Substitutions in a minibinder against head decoration protein D

Our target is a Nocardia protein annotated as bacteriophage lambda head decoration protein D, possibly just one domain of it.

Target sequence: MPHLFISGQYFLASGMTKNGTRKMTAAMTEVPDWTADTAGYPGSVLVGNALKVQGAKAGASLVANVTFAGGSSNPSQQAQLMVNGVQVATSGPVSGTSGVLIISGTADLKDGDLITVQAQCTASFSGWESTIQAGTGTFVRIS

Starting minibinder sequence: SRNFSAAERASFQKIANYLFAEVKKRTGIEKPSFEVVEKEFKEKAKMDPKSEAFLEFMRQLFAQ

Folding the sequences together gives this model.
Amino acid sequence: MPHLFISGQYFLASGMTKNGTRKMTAAMTEVPDWTADTAGYPGSVLVGNALKVQGAKAGASLVANVTFAGGSSNPSQQAQLMVNGVQVATSGPVSGTSGVLIISGTADLKDGDLITVQAQCTASFSGWESTIQAGTGTFVRIS
Amino acid sequence: SRNFSAAERASFQKIANYLFAEVKKRTGIEKPSFEVVEKEFKEKAKMDPKSEAFLEFMRQLFAQ
């Protein structure tokens, strides 16, 4: 049976998890290297560093966790979710050498929209920034 | 020999206290010398004017 996507009101819940670690910098920059979460969200598809929206939904839910560790002193980190390069949700800034940035929001999503994550870390000294952790603790989900 | 403002001293002292605790934890040395602390600081920090100023603050702290 061929895979058939019904365009229009169809919408596939999907997700991705972080592959490998990422040392943050003071600039709000895109978080690279993800794996499609096909175990939790069958049919999830990535385009480069983005989760690809399949179908369309007004008021779709976007959630993300960005787990970080290994910072020095009391750095401040923040992350945001992007749809086609436009910010739609942000975490508050979180201080600490480890923790989780939690992002939650809604957006009208269209077929082919690209969901990415950006993050920054402000540390007392260059090199003291926290590192985004790999695995299921760092994820993006849409539903 | 630099003079640090009250605000700079307060900020740098908080960082110094953190660094003392981390160096003791990583090395097991209860009273690390300035040279030990400087080495551990440089393991992660990149040298720039702020890092150099902080190390000068630390050097003064160890000298009295």

Every structure and binding effect described here is a computational prediction, not a measurement.

We begin in the binder's first helix, with glutamine in place of Ile15, which rests against the target's Ser124, Phe125 and Trp128. This variant is predicted to bind far more weakly than the starting design, our baseline. The calculation finds no reliable bound arrangement. Perhaps the amide gives up hydrophobic contact without gaining enough in return.

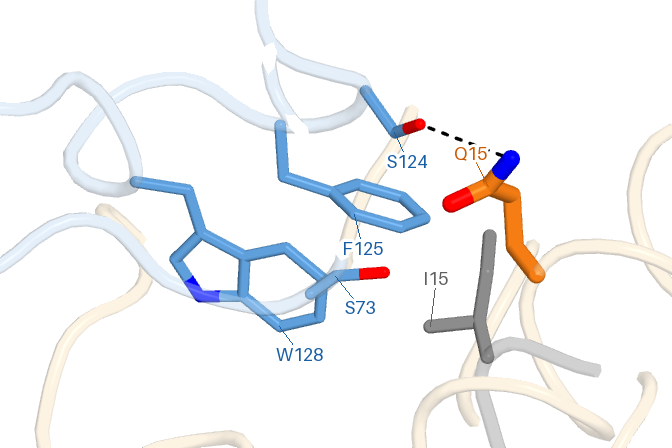
Glutamine in place of Ile15 near the target's Ser73, Ser124, Phe125 and Trp128, with the old side chain gray, the new one orange and target residues blue. Throughout, dashed lines are the polar contacts of just the one model drawn; the text goes by what most predictions agree on, which may be fewer bonds.

Next come tryptophan in place of Tyr18, glutamate in place of Lys39 and serine in place of Ala45. Tyr18, in the first helix, lies against the target's Ser72 and Ser73 and hydrogen bonds to the Ser73 backbone. Lys39, in the second helix, has no lasting target contact, while Ala45, in a loop, touches the target's Trp128. Together they are predicted to boost binding, and all three enter the baseline.

Trp18 loses the hydrogen bond but reaches Trp128 as well as both serines, Ser45 hydrogen bonds to Trp128, and Glu39 stays clear of the target. Elsewhere, the binder's Ser51 meets the target's Phe125, and its Lys44 loses hydrogen bonds to Ser72 and the Gly70 backbone. Fuller engagement of Trp128 may explain the gain, though no single substitution can take the credit.

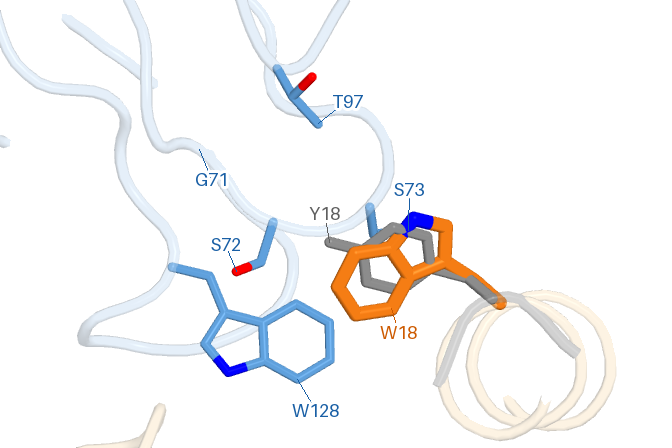
Tryptophan in place of Tyr18, with the target's Gly71, Ser72, Ser73, Thr97 and Trp128.

Now take tyrosine in place of Phe12, leucine in place of Ser45 and isoleucine in place of Phe54. Phe12, in the first helix, grazes the target's Phe125, Ser45 has its bond to Trp128, and Phe54, in the third helix, leans on Phe125. The calculation strongly disfavors the combination. No dependable complex emerges. Leucine cannot supply serine's hydrogen bond, but the other changes could matter as much.

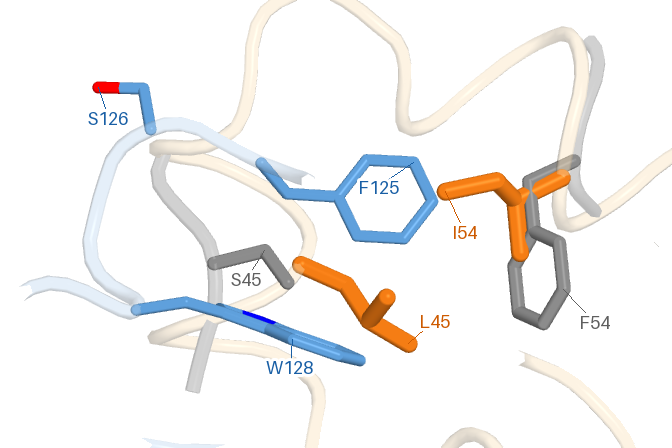
Leucine in place of Ser45 and isoleucine in place of Phe54, overlaid on the earlier pose, with the target's Phe125, Ser126 and Trp128.

What about leucine in place of Phe41, a second-helix residue touching the target's Phe125 and Trp128? It is predicted to diminish binding greatly. Leucine still reaches both, so the contacts alone do not explain this. A broad, flat ring may fit against two aromatic partners better than a smaller, branched chain.

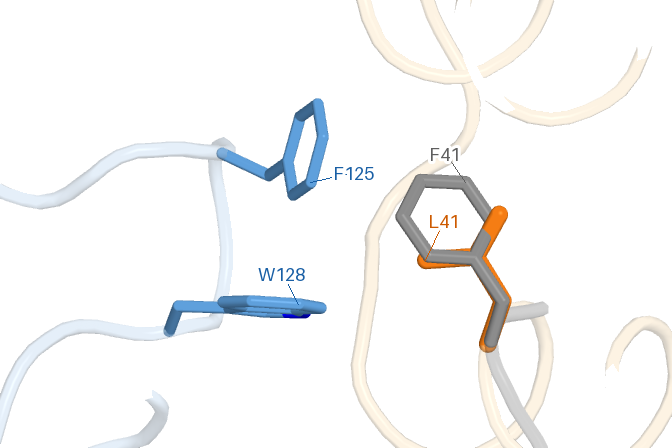
Leucine in place of Phe41, with the target's Phe125 and Trp128.

Further along that helix, we have glutamate in place of Lys44, which now lies against the target's Trp128. This is computed to be highly unfavorable. The binder's placement becomes uncertain. Lysine's long chain and positive charge can both suit a tryptophan ring, and a shorter, negative side chain probably suits it less.

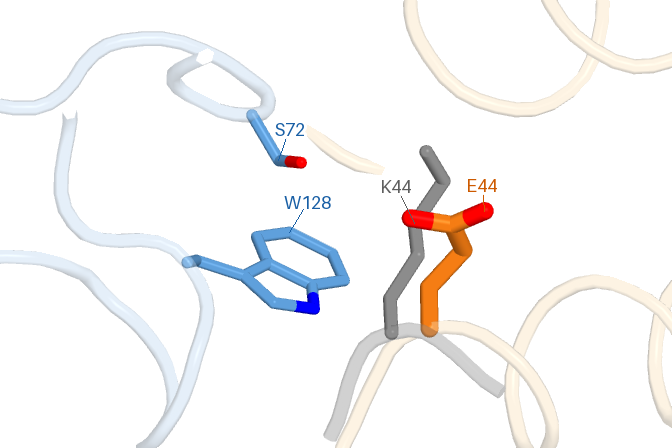
Glutamate in place of Lys44, with the target's Ser72 and Trp128.

In the third helix, consider arginine in place of Lys50, which hydrogen bonds to the target's Ser124 backbone and lies along Phe125. The variant is predicted to bind much more weakly. It yields no trustworthy complex despite keeping the charge, suggesting that lysine's slim shape and compact tip matter.

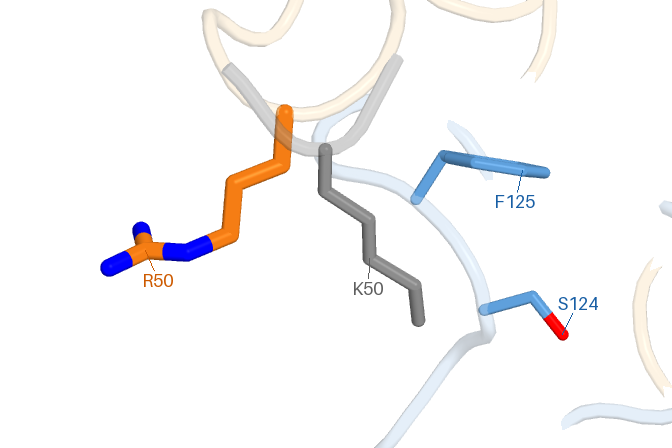
Arginine in place of Lys50, overlaid on the earlier pose, with the target's Ser124 and Phe125.

The next variant has glutamate in place of Ile15, alanine in place of Trp18 and leucine in place of Lys44. All three old residues touch the target's Trp128, with Ile15 also meeting Ser124 and Phe125, and Trp18 meeting Ser72 and Ser73. The set is heavily disfavored by the calculation. No clear binding mode remains. Changing so much around Trp128 at once may be the trouble, but we cannot judge the substitutions individually from this.

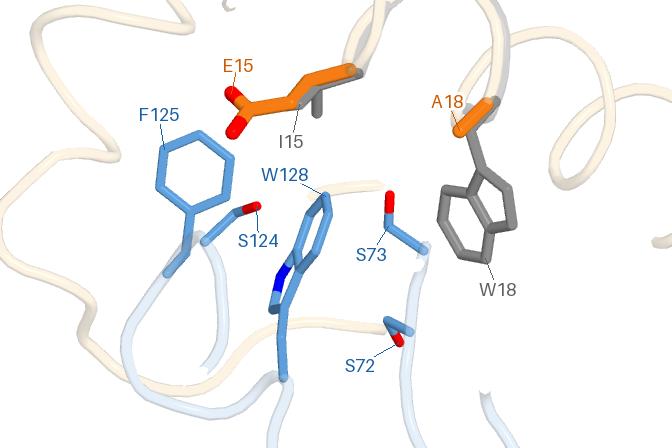
Glutamate in place of Ile15 and alanine in place of Trp18, overlaid on the earlier pose, with the target's Ser72, Ser73, Ser124, Phe125 and Trp128.

We return to the binder's Lys50, with its bond to the Ser124 backbone and its contact with Phe125, and put leucine in its place. This is predicted to diminish binding sharply. The binder finds no settled position. Leucine is hydrophobic but cannot donate that hydrogen bond, and taken with arginine, it suggests the site needs a donor of a particular shape.

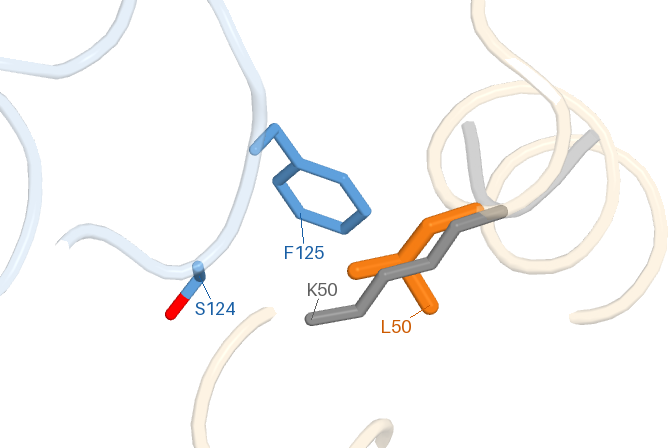
Leucine in place of Lys50, overlaid on the earlier pose, with the target's Ser124 and Phe125.

Then comes methionine in place of Phe54, the third-helix ring resting on the target's Phe125. This variant is predicted to bind more tightly and becomes the baseline. Met54 keeps the contact, and the binder's Phe12 now presses against Phe125 too, while its Ser51 no longer does. A flexible chain may let the neighbors settle more closely around the target's ring.

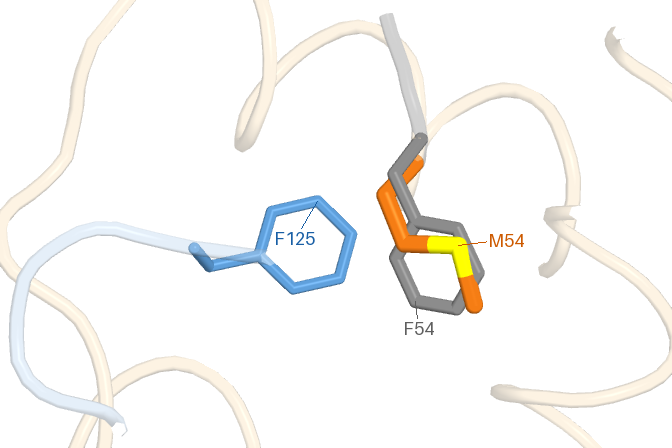
Methionine in place of Phe54, with the target's Phe125.

Now we have leucine in place of Ile15, glutamine in place of Lys46 and leucine in place of Asp48. Ile15 touches the target's Phe125 and Trp128. In the binder's loop, Lys46 lies against the target's Ser126, their backbones hydrogen bonded, and Asp48 just brushes that serine. The result is computed to be very unfavorable. The complex is left poorly defined. Glutamine could in principle keep a backbone bond, so altered loop shape or packing at position 15 may be responsible.

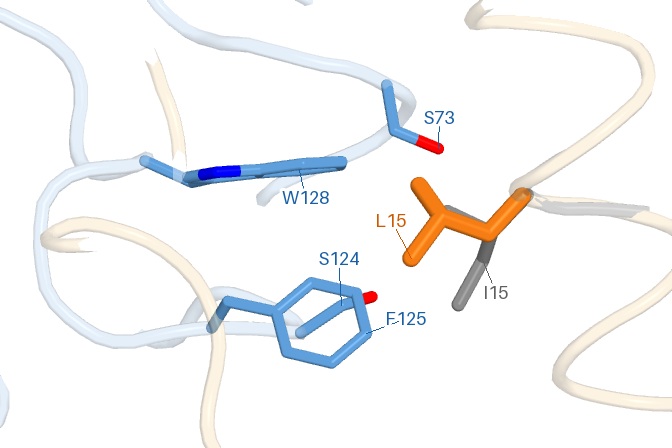
Leucine in place of Ile15, overlaid on the earlier pose, with the target's Ser73, Ser124, Phe125 and Trp128.

Another variant brings lysine in place of Phe34, isoleucine in place of Lys44 and phenylalanine in place of Lys50. Phe34, in the second helix, makes no persistent target contact, whereas Lys44 meets the target's Trp128 and Lys50 engages Ser124 and Phe125. The calculation disfavors this by a wide margin. It gives no credible bound structure. Replacing Lys50 is costly even alone, though losing Phe34 might also unsettle the binder's fold.

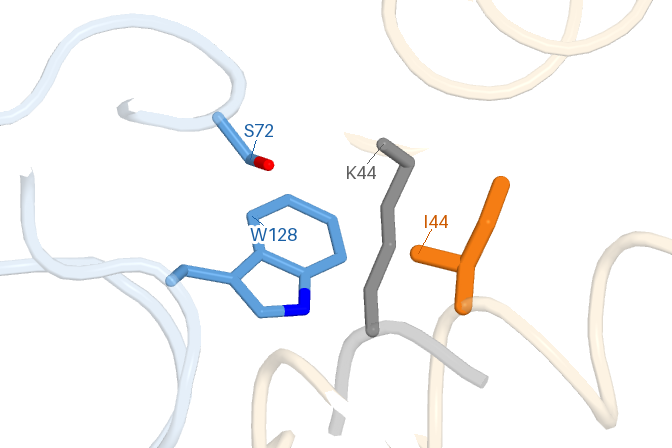
Isoleucine in place of Lys44, overlaid on the earlier pose, with the target's Ser72 and Trp128.

Consider asparagine in place of Trp18, serine in place of Asp48 and tryptophan in place of Met54. Trp18 spans the target's Ser72, Ser73 and Trp128, Asp48 skims Ser126, and Met54 sits against Phe125. These are predicted to diminish binding severely. No convincing arrangement appears. Lost surface at position 18 and crowding at position 54 are both plausible causes.

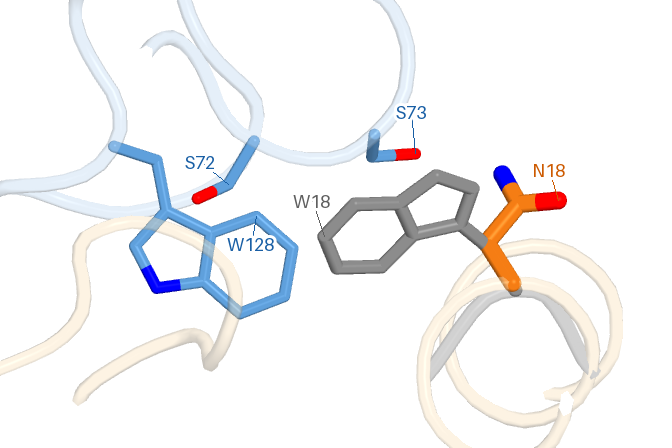
Asparagine in place of Trp18, overlaid on the earlier pose, with the target's Ser72, Ser73 and Trp128.

Here is valine in place of Ile15, whose target partners are Phe125 and Trp128. The variant is predicted to bind more weakly. Valine touches both rings, but being a carbon shorter, it probably fills the space less well.

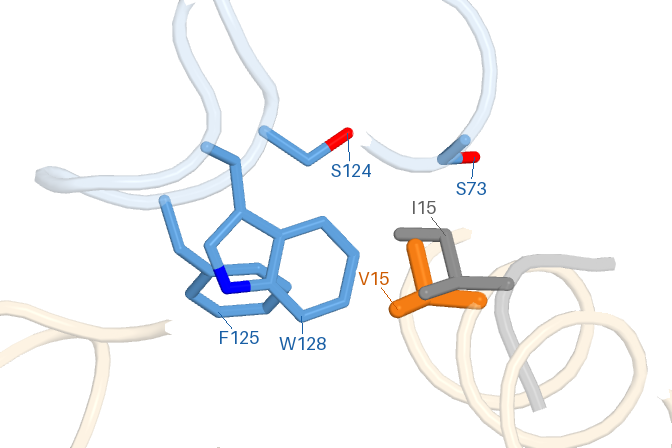
Valine in place of Ile15, with the target's Ser73, Ser124, Phe125 and Trp128.

Staying with the isoleucine beside those two rings, we take glutamate in place of Ile15, this time alone. The substitution is computed to be favorable and joins the baseline. Glu15 keeps both aromatic contacts, meets the target's Ser124, and hydrogen bonds to Ser73 and Ser124. Its carbon stem seems to serve the rings while its carboxylate serves the serines. Glutamine may be a poorer acceptor here, although it was tested in a different baseline. Glutamate's earlier showing likewise probably reflects its companion substitutions or the older baseline.

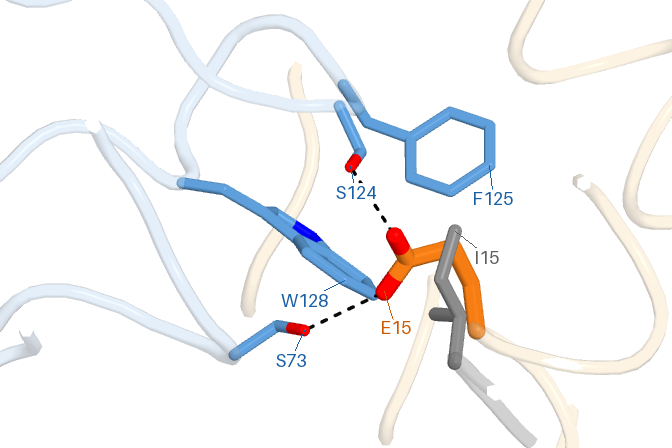
Glutamate in place of Ile15, with the target's Ser73, Ser124, Phe125 and Trp128.

Next are phenylalanine in place of Trp18, histidine in place of Lys44 and glutamate in place of Asp48. Trp18 covers the target's Ser72, Ser73 and Trp128. Lys44 now only skirts Ser72, Ser126, Gly127 and Trp128, and Asp48 grazes Ser126. This variant is predicted to bind far more weakly. Its bound position cannot be pinned down. The smaller ring may contribute, or the two lightly touching residues may matter in ways their contacts do not show.

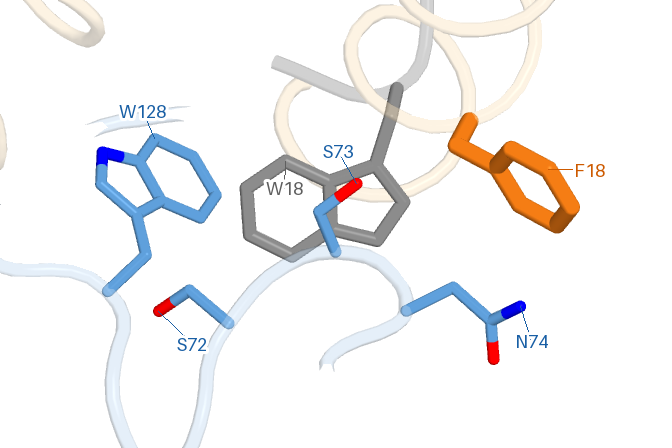
Phenylalanine in place of Trp18, with the target's Ser72, Ser73, Asn74 and Trp128.

We also have alanine alone in place of Trp18, removing the ring that lies across the target's Ser72, Ser73 and Trp128. The calculation disfavors it. Ala18 reaches only Ser73, while the binder's Glu22 now touches Ser72 and hydrogen bonds to it and to the Ser73 backbone. Those bonds apparently make up only partly for the missing ring.

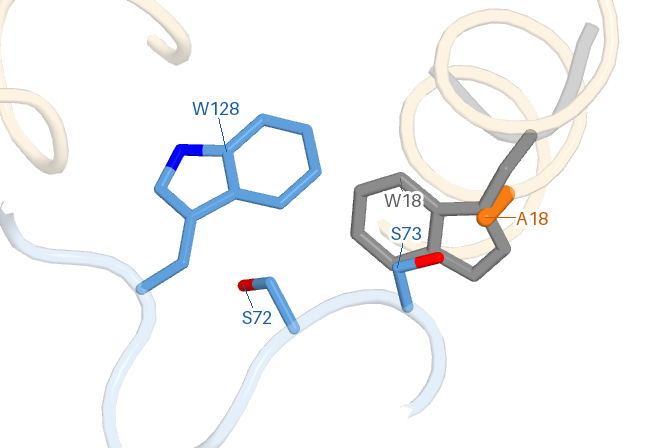
Alanine in place of Trp18, with the target's Ser72, Ser73 and Trp128.

The best design overall therefore carries Glu15, Trp18, Glu39, Ser45 and Met54. It is predicted to bind far more tightly than the starting design, with a confidently modelled interface.

Final sequence: SRNFSAAERASFQKEANWLFAEVKKRTGIEKPSFEVVEEEFKEKSKMDPKSEAMLEFMRQLFAQ

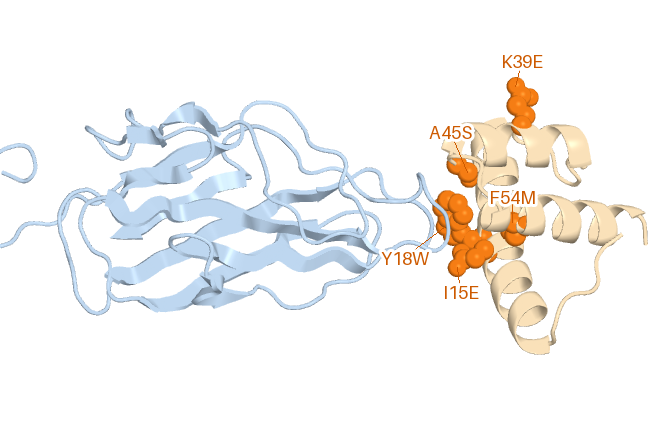
The final complex, with the target pale blue, the binder pale orange and side chains that differ from the start as orange spheres.

So what does this target want? Its site lies in loops, with Phe125 and Trp128 flanked by serines, and the predictions favor enclosing those rings while hydrogen bonding nearby. On the binder, that means phenylalanine at 41 against both rings, flexible methionine at 54 with Phe12 against Phe125, and a broad tryptophan at 18 reaching from Ser72 and Ser73 to Trp128. They favor glutamate at 15 to bond with Ser73 and Ser124, and lysine at 50 for the Ser124 backbone. In the binder's loop, Ser45 bonds to Trp128 and the Lys46 backbone pairs with Ser126, though neither was tested alone.

The predictions argue against shrinking positions 18 or 41, against glutamine or valine at 15, against glutamate at 44, and against replacing Lys50, even with arginine. A substitution disfavored in a group, however, may still be favored by itself.